The binder, a nanobody, covered a mostly helical face of a DUF982 domain-containing protein from Rhizobiaceae. Leucines and a tyrosine lay among charged side chains there, with loops and a strand at the margins. Every structure and binding effect described here was computed, and none was measured.

Target: MSTLVIESDFTVAWKVPVQVRVGRGFVESVRGPEEGLQYLSYRWPVTSGTCYDEARLKCLRALQKRFPCEAARDAFILAAQEARMLAS

Starting nanobody: QVQLVESGGGSVQAGGSLRLSCAASGSIFIFDRLGWYRQAPGKQRELVAAITSGGSTNYADFVKGRFTISRDNAKNTVYLQMNSLKPEDTAVYYCKAIKILDESRGDVEFYWGQGTQVTVSS

The predicted pose of the binder on its target:
Amino acid sequence: MSTLVIESDFTVAWKVPVQVRVGRGFVESVRGPEEGLQYLSYRWPVTSGTCYDEARLKCLRALQKRFPCEAARDAFILAAQEARMLAS
Amino acid sequence: QVQLVESGGGSVQAGGSLRLSCAASGSIFIFDRLGWYRQAPGKQRELVAAITSGGSTNYADFVKGRFTISRDNAKNTVYLQMNSLKPEDTAVYYCKAIKILDESRGDVEFYWGQGTQVTVSS
């Protein structure tokens, strides 16, 4: 009789982080939609554009469990490409 | 002005426990998400745990049941109970809050605390 193994929630994370570069800085890993939303809100060079708007919305919806987490990753990648931030 | 203030950090031996607290001052609203991030020297800041206003929780994989996040909505305070601490848990721990400004546009505001040092010696 043991219940030491307890059900826990795992973070909402992307299976493969997205690699980005802010300005001339080091490559940074974006590991899920919350981090993605942080980058879009404070680290983005241009706060406009179709892909930018979609990424913000979809990342927030993924945090609310109203949109697939991996599809939000796709939207974030498109925004990073639009902003010329996608590394590698 | 909203300020997040962490407390409860310090030094502990491996296997020990610490309880972090983060209180919002100057705030009259309940945040949509509260959470903890950490940053070790030379590493990127990473999520540790988060909790919604409704009590749903998320944990990083490395937590593996060792940490428990909780919140007191009446005090706009979030807690992190850290058990079975390891030297690799050594980091500055930051409180973070999210307020949704416009859900239809994905507009949010993030708030960060100044951080509290946690040091776990072997």
């Amino acid at each position: 009789m043991s219940t030491l193994v307890i059900e826990s929630d795992f973070t909402v994370a992307w299976k493969v982080p997205v690699q980005v570069r802010v300005g001339r800085g080091f490559v940074e890993s974006v590991r899920g939609p919350e981090e993605g939303l942080q980058y879009l809100s404070y680290r983005w060079p241009v706060t406009s554009g179709t892909c930018y708007d979609e990424a913000r919305l979809k990342c927030l919806r993924a945090l609310q469990k109203r949109f697939p987490c991996e599809a939000a990753r796709d939207a974030f990648i498109l925004a990073a490409q639009e902003a010329r931030m996608l590394a590698s | 002005q909203v300020q997040l203030v962490e407390s409860g950090g310090g030094s502990v031996q491996a296997g020990g426990s610490l309880r972090l607290s983060c209180a919002a001052s100057g705030s009259i609203f309940i945040f949509d998400r509260l959470g903890w991030y950490r940053q070790a020297p030379g590493k990127q800041r990473e999520l540790v745990a988060a909790i919604t206003s409704g009590g749903s929780t998320n944990y990083a994989d490395f937590v593996k049941g060792r940490f428990t996040i909780s919140r007191d909505n009446a005090k706009n305070t979030v807690y992190l109970q850290m058990n079975s601490l390891k030297p690799e848990d050594t980091a500055v721990y930051y409180c973070k809050a999210i307020k949704i400004l416009d859900e239809s546009r994905g507009d949010v505001e993030f708030y960060w605390g100044q951080g509290t040092q946690v040091t776990v010696s072997s």

Numbering runs sequentially along each chain, without an antibody scheme. At the start, the binder's CDR3 lay across the target's L37, Y42 and L60, while CDR1 and the framework met the target's E34. Each variant was built on the working design, the best so far, and compared with it.

## Position 104

S104→D, in CDR3, left predicted affinity about the same. The serine had grazed the target's L57, whereas the aspartate formed a salt bridge with R61. An exposed ion pair may barely repay the cost of shedding water. Serine stayed.

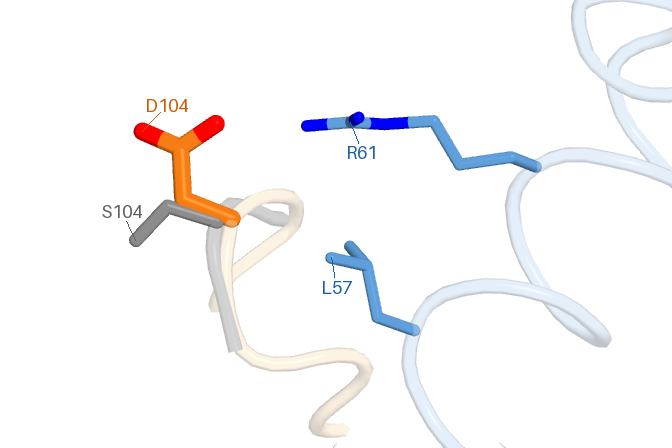
S104→D beside the target's L57 and R61, with the old side chain gray, the new one orange and target residues blue. These views use one predicted model apiece and draw its polar contacts as dashes; the text goes by what most predictions agree on, which may be fewer bonds.

## Position 58

With N58→Y in CDR2, the modelled interaction was essentially unchanged. A hydrogen bond to the backbone of the target's F10 gave way to ring packing against F10, T11 and V12, apparently an even trade. The tyrosine was not kept.

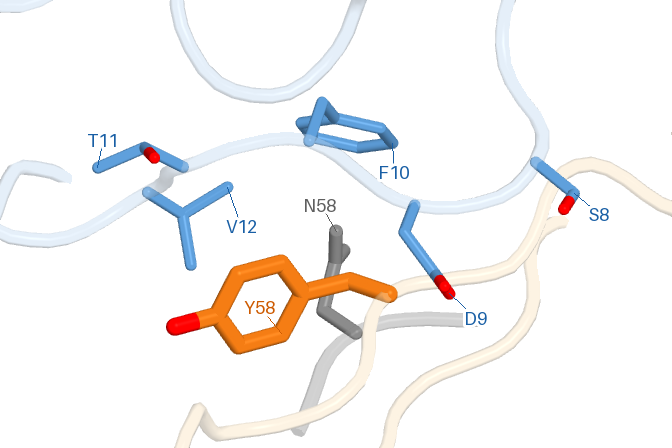
N58→Y with target residues S8 through V12.

## Positions 103 and 110

The CDR3 pair E103→V and F110→I underperformed badly in silico and was dropped. E103 had bonded to the target's Q64 and R66, while F110 had packed against L37, Q38 and Y42. The variant could not be placed reliably on the target, so losing the charge, the ring or both could have been responsible.

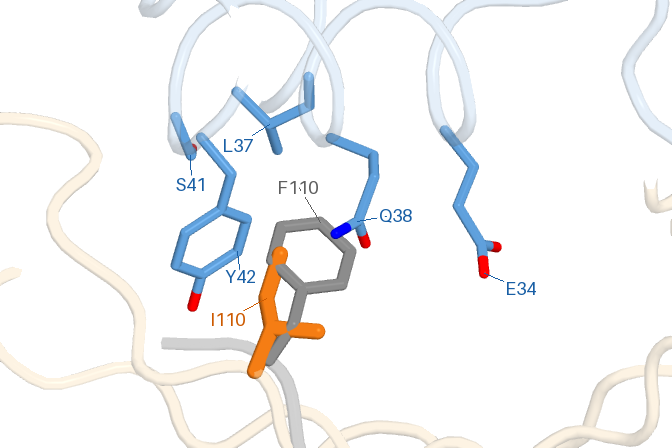
F110→I, laid onto the earlier design's pose, near the target's L37, Q38 and Y42.

## Positions 34 and 104

Together, L34→M in CDR1 and S104→N in CDR3 were expected to enhance affinity. Neither leucine nor methionine at binder position 34 touched the target consistently, and N104 merely brushed R61 as well as L57. These contacts did not explain the gain, and neither mutation could be credited alone. Both entered the working design.

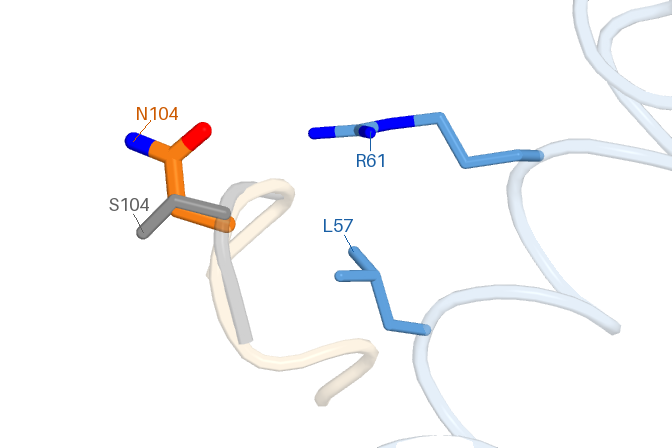
S104→N beside the target's L57 and R61.

## Position 58 again

N58→D strengthened the modelled interaction and was carried forward. In the working design, this CDR2 asparagine now packed against the target's V12. Aspartate, almost identical in shape, preserved that contact and added a salt bridge to K65. The gain probably came from adding a complementary charge without disturbing the fit.

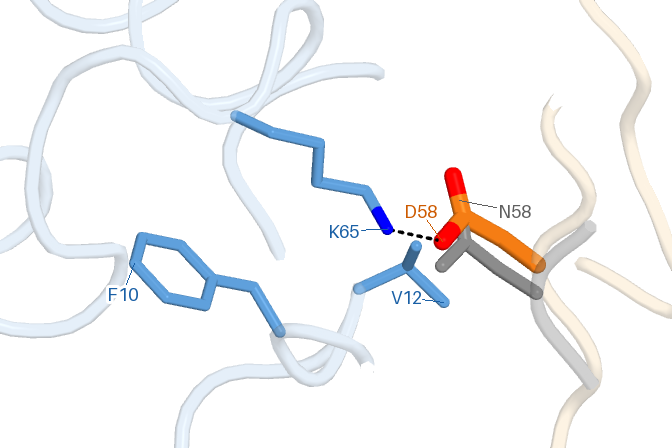
N58→D among the target's F10, V12 and K65.

## Positions 104 and 106

Combining N104→E and G106→L in CDR3 was expected to reduce affinity sharply. E104 lost the asparagine's light contacts. Where glycine had skimmed the target's L37, R56, L57 and L60, leucine packed against R56 and L57 and made a backbone hydrogen bond to R56. However, the binder's D107 lost its salt bridge to R56, and its R105 moved away from that residue. The added bulk may have displaced the loop, though the mutations were not separated. Neither was kept.

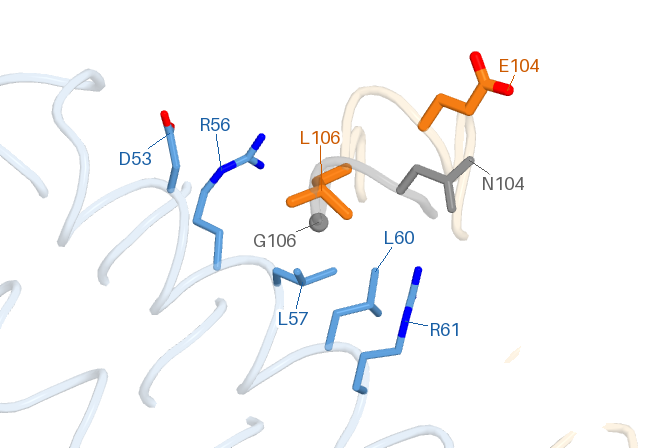
G106→L and N104→E near the target's R56, L57, L60 and R61.

## Position 107

D107→S, in CDR3, made little difference in silico and was set aside. The salt bridge to the target's R56 dwindled to a glancing contact, and the framework's E46 lost its bridge to the target's R31. Neither ion pair seemed essential.

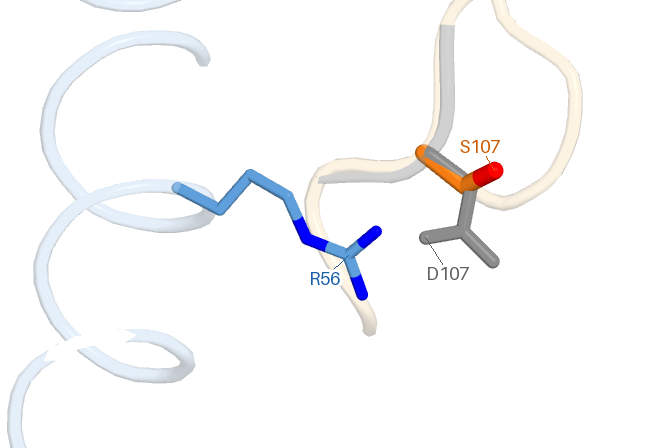
D107→S beside the target's R56.

## Position 109

Predicted affinity held steady with E109→I in CDR3. Both side chains only grazed the target's Y42, so the hydrophobic replacement presumably found little to bury itself against. Glutamate remained.

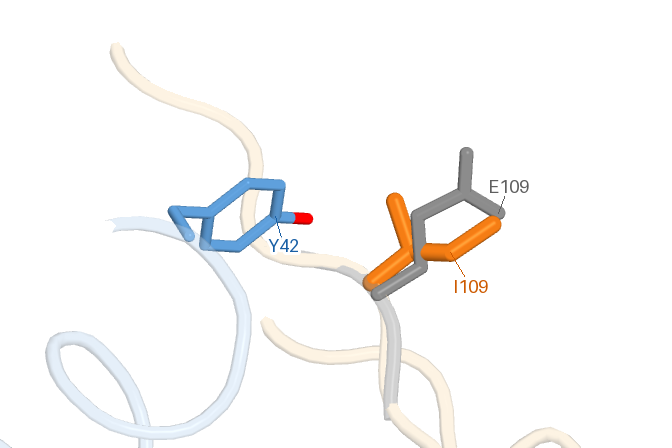
E109→I next to the target's Y42.

## Position 98

The CDR3 variant I98→M outperformed the working design in silico and replaced it. Isoleucine had packed against the target's E34, whereas methionine lightly touched L37, L60 and L63. The binder's R33 also gained packing against L63, and its F110 against E34. A flexible, unbranched side chain may have let these neighbours settle closer.

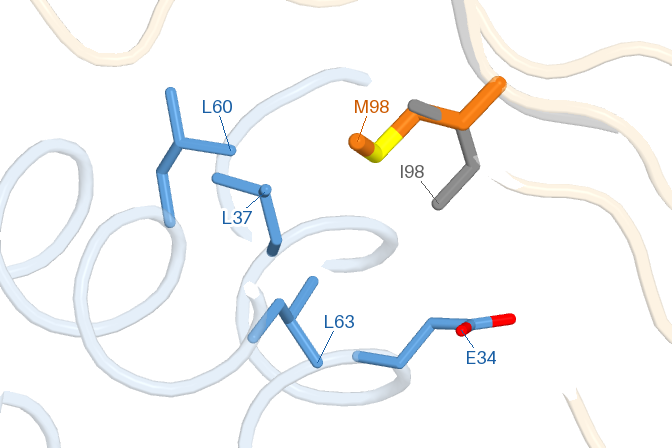
I98→M among the target's E34, L37, L60 and L63.

## Position 56

S56→M in CDR2 had no clear effect on the modelled interaction. Methionine packed against the target's K65, which serine had scarcely reached, but leaning on a mobile lysine probably offered little. It was not adopted.

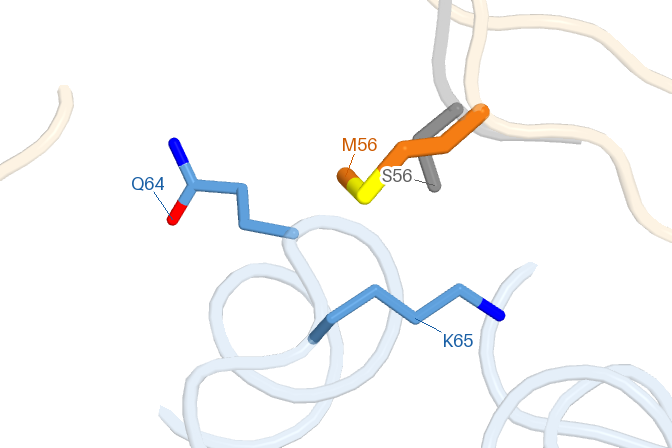
S56→M near the target's Q64 and K65.

## Positions 105 and 110

The modelled interaction became much weaker with R105→Y and F110→S in CDR3, and both were discarded. Tyrosine kept the backbone hydrogen bond to the target's R56 and removed a close pairing of positive charges. Serine, however, lost all the phenylalanine's steady contacts with E34, L37, Q38 and Y42. Elsewhere, the binder's G106 gained a backbone bond to R56 and its E46 lost the bridge to R31. Removing the ring at 110 was the likelier cause, although this variant did not isolate it.

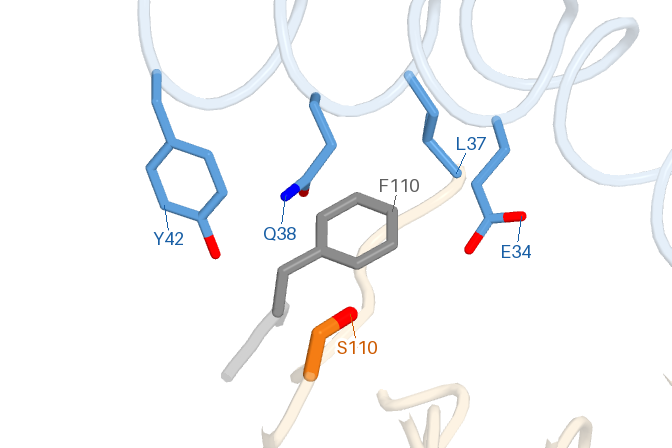
F110→S facing the target's E34, L37, Q38 and Y42.

## Positions 104 and 107

A variant carrying N104→Y and D107→E in CDR3 performed about as well as the working design in silico. The longer acid retained the salt bridge to the target's R56, while tyrosine brushed L57 and no longer reached R61. The interface was little altered, and neither mutation was retained.

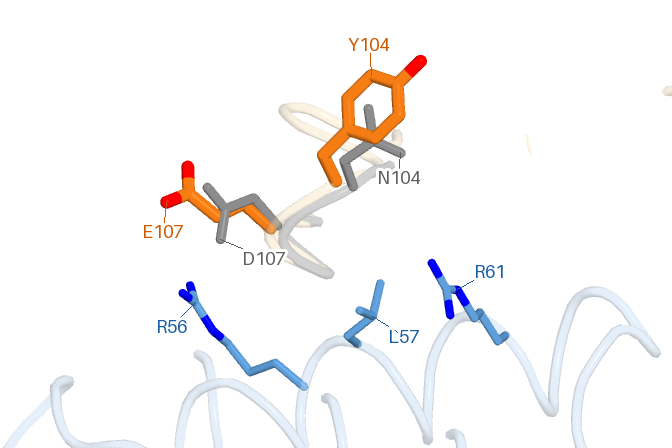
D107→E and N104→Y with the target's R56, L57 and R61.

## Position 106

G106→T, in CDR3, was expected to reduce affinity greatly and was not kept. In place of glycine's light contacts, threonine hydrogen-bonded to the target's R56 through both backbone and side chain, and packed against R56, L57 and L60. The binder's M98 also gained packing on L63, while its R105 drew away from R56.

These apparently favorable contacts did not account for the loss. Glycine may permit a backbone conformation or close approach that larger residues cannot, which would also fit the leucine variant.

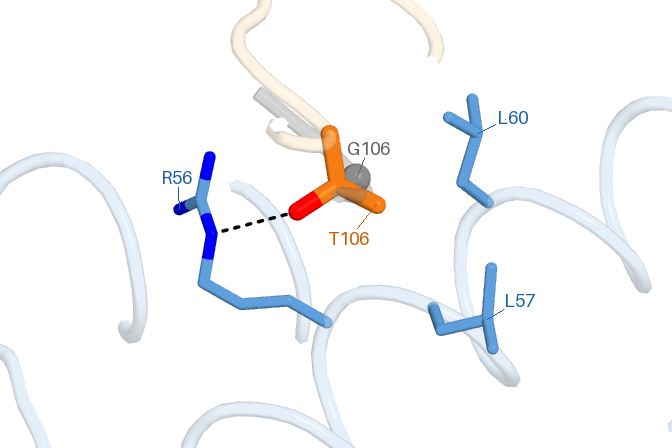
G106→T against the target's R56, L57 and L60.

## Position 107 again

D107→T left the computed affinity much where it was, and aspartate stayed. A hydrogen bond replaced the salt bridge to the target's R56. Together with the serine variant, this suggested that the position did not need a charge.

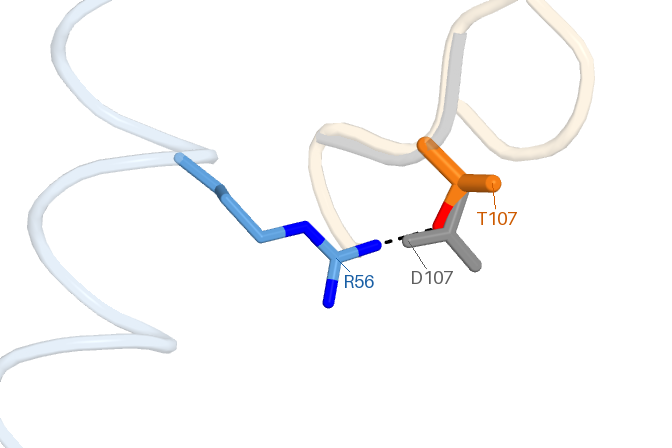
D107→T beside the target's R56.

## Positions 52 and 58

The CDR2 mutations T52→Y and D58→I together underperformed in silico and were dropped. Tyrosine packed against the target's L63 and bonded to its backbone, where threonine had made no lasting contact. Isoleucine packed against F10 but gave up aspartate's contacts with V12 and K65.

The framework shifted too: R45 gained a backbone bond to the target's R31, E46 lost its bridge to R31, and L47 left V12. In CDR3, R105 lost its backbone bond to R56. Losing the K65 bridge plausibly contributed, but the tyrosine could also have been responsible.

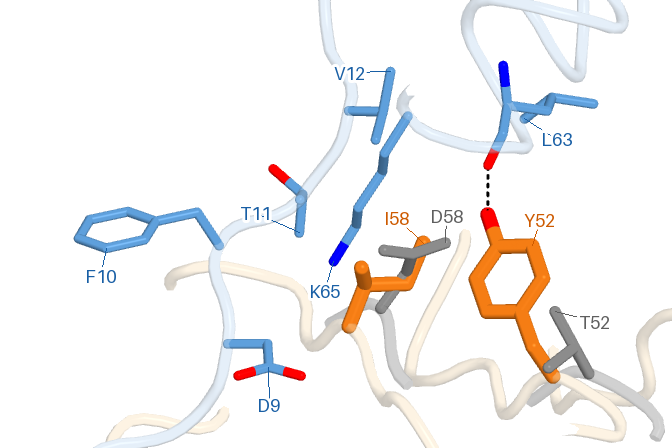
D58→I and T52→Y near the target's F10, V12, L63 and K65.

## Position 96

At the base of CDR3, K96→I was roughly neutral for predicted affinity. Lysine had formed a salt bridge with the target's E34 and a hydrogen bond with Q38, both of which isoleucine only grazed. The binder's R105 also lost its backbone bond to R56. Its Y37 picked up a hydrogen bond to Q38, perhaps compensating. Lysine was retained.

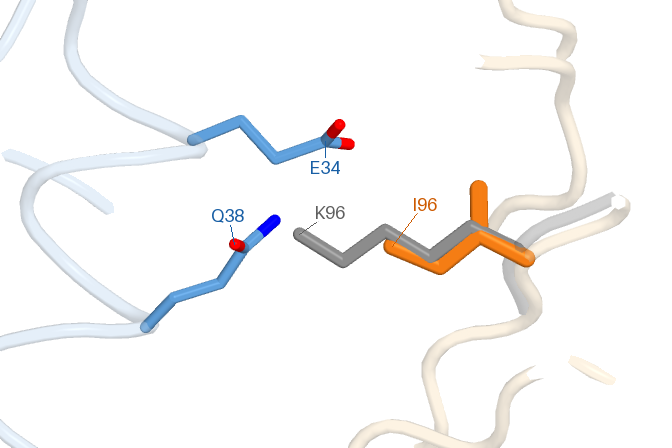
K96→I beside the target's E34 and Q38.

## Position 110

F110→W, in CDR3, made the modelled interaction far weaker. Tryptophan still packed against the target's E34, L37, Q38 and Y42, and the binder's M98 gained packing on L60, but the backbone hydrogen bond from position 110 to Y42 disappeared. The larger ring probably fitted only by shifting the main chain. Phenylalanine stayed.

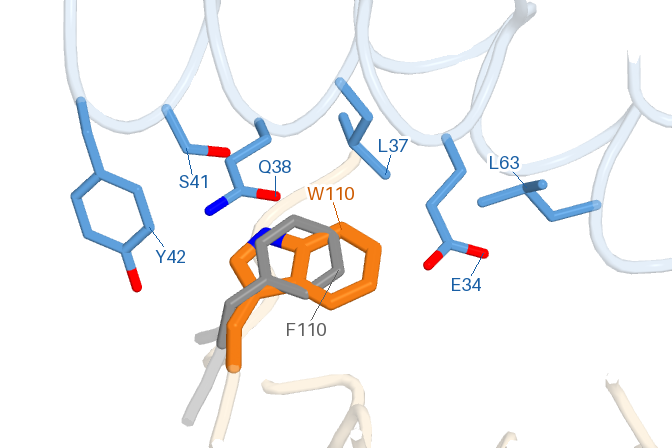
F110→W among the target's E34, L37, Q38 and Y42.

## Positions 50 and 104

A50→E in CDR2 with N104→R in CDR3 was expected to reduce affinity, and neither was kept. Arginine only brushed the target's L57. Glutamate put a negative charge beside the target's E34, which alanine had lightly touched. The binder's R33 and Y37 stopped packing against E34, though they gained hydrogen bonds to the L63 backbone and Q38 respectively, and its L47 left V12. Repulsion from E34 was a likely cause, but was not tested alone.

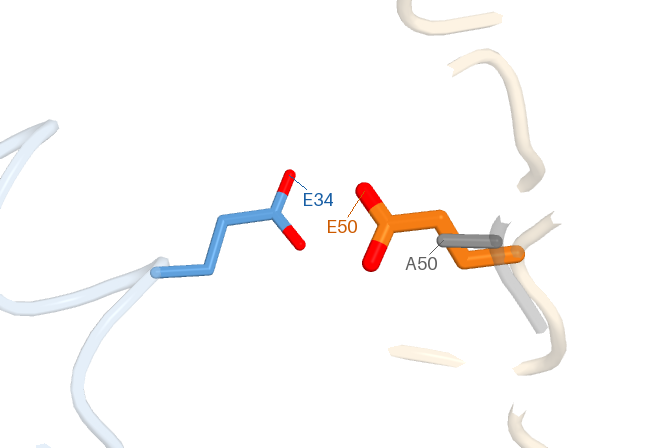
A50→E next to the target's E34.

## The final design

The best design carried L34→M, N58→D, I98→M and S104→N. It far outperformed the starting nanobody in silico, and its interface was predicted with confidence.

Final nanobody: QVQLVESGGGSVQAGGSLRLSCAASGSIFIFDRMGWYRQAPGKQRELVAAITSGGSTDYADFVKGRFTISRDNAKNTVYLQMNSLKPEDTAVYYCKAMKILDENRGDVEFYWGQGTQVTVSS

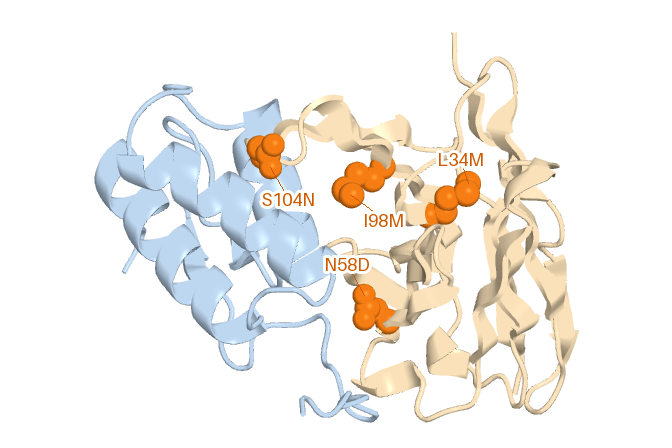
The final complex, with the target pale blue, the binder pale orange and side chains that differ from the start as orange spheres.

## What this target wants

The predictions favor a closely fitted CDR3 over the target's L37, Y42 and L60, with phenylalanine at binder position 110, glycine at 106 and flexible methionine at 98. The binder's I100 and V108 supplied further hydrophobic packing, though neither was varied.

Around that patch, the models favor aspartate at binder position 58, facing the target's K65. The binder's R33 and Y37 engaged the target's E34, and its E103 paired with R61 and R66, but their individual contributions were not isolated. Binder positions 56, 96, 107 and 109 tolerated the replacements tried.

The predictions argue against adding a side chain at 106 or changing the size of the ring at 110 and, more tentatively, against placing an acid near the target's E34. On this surface, extra contacts alone did not reliably improve predicted affinity.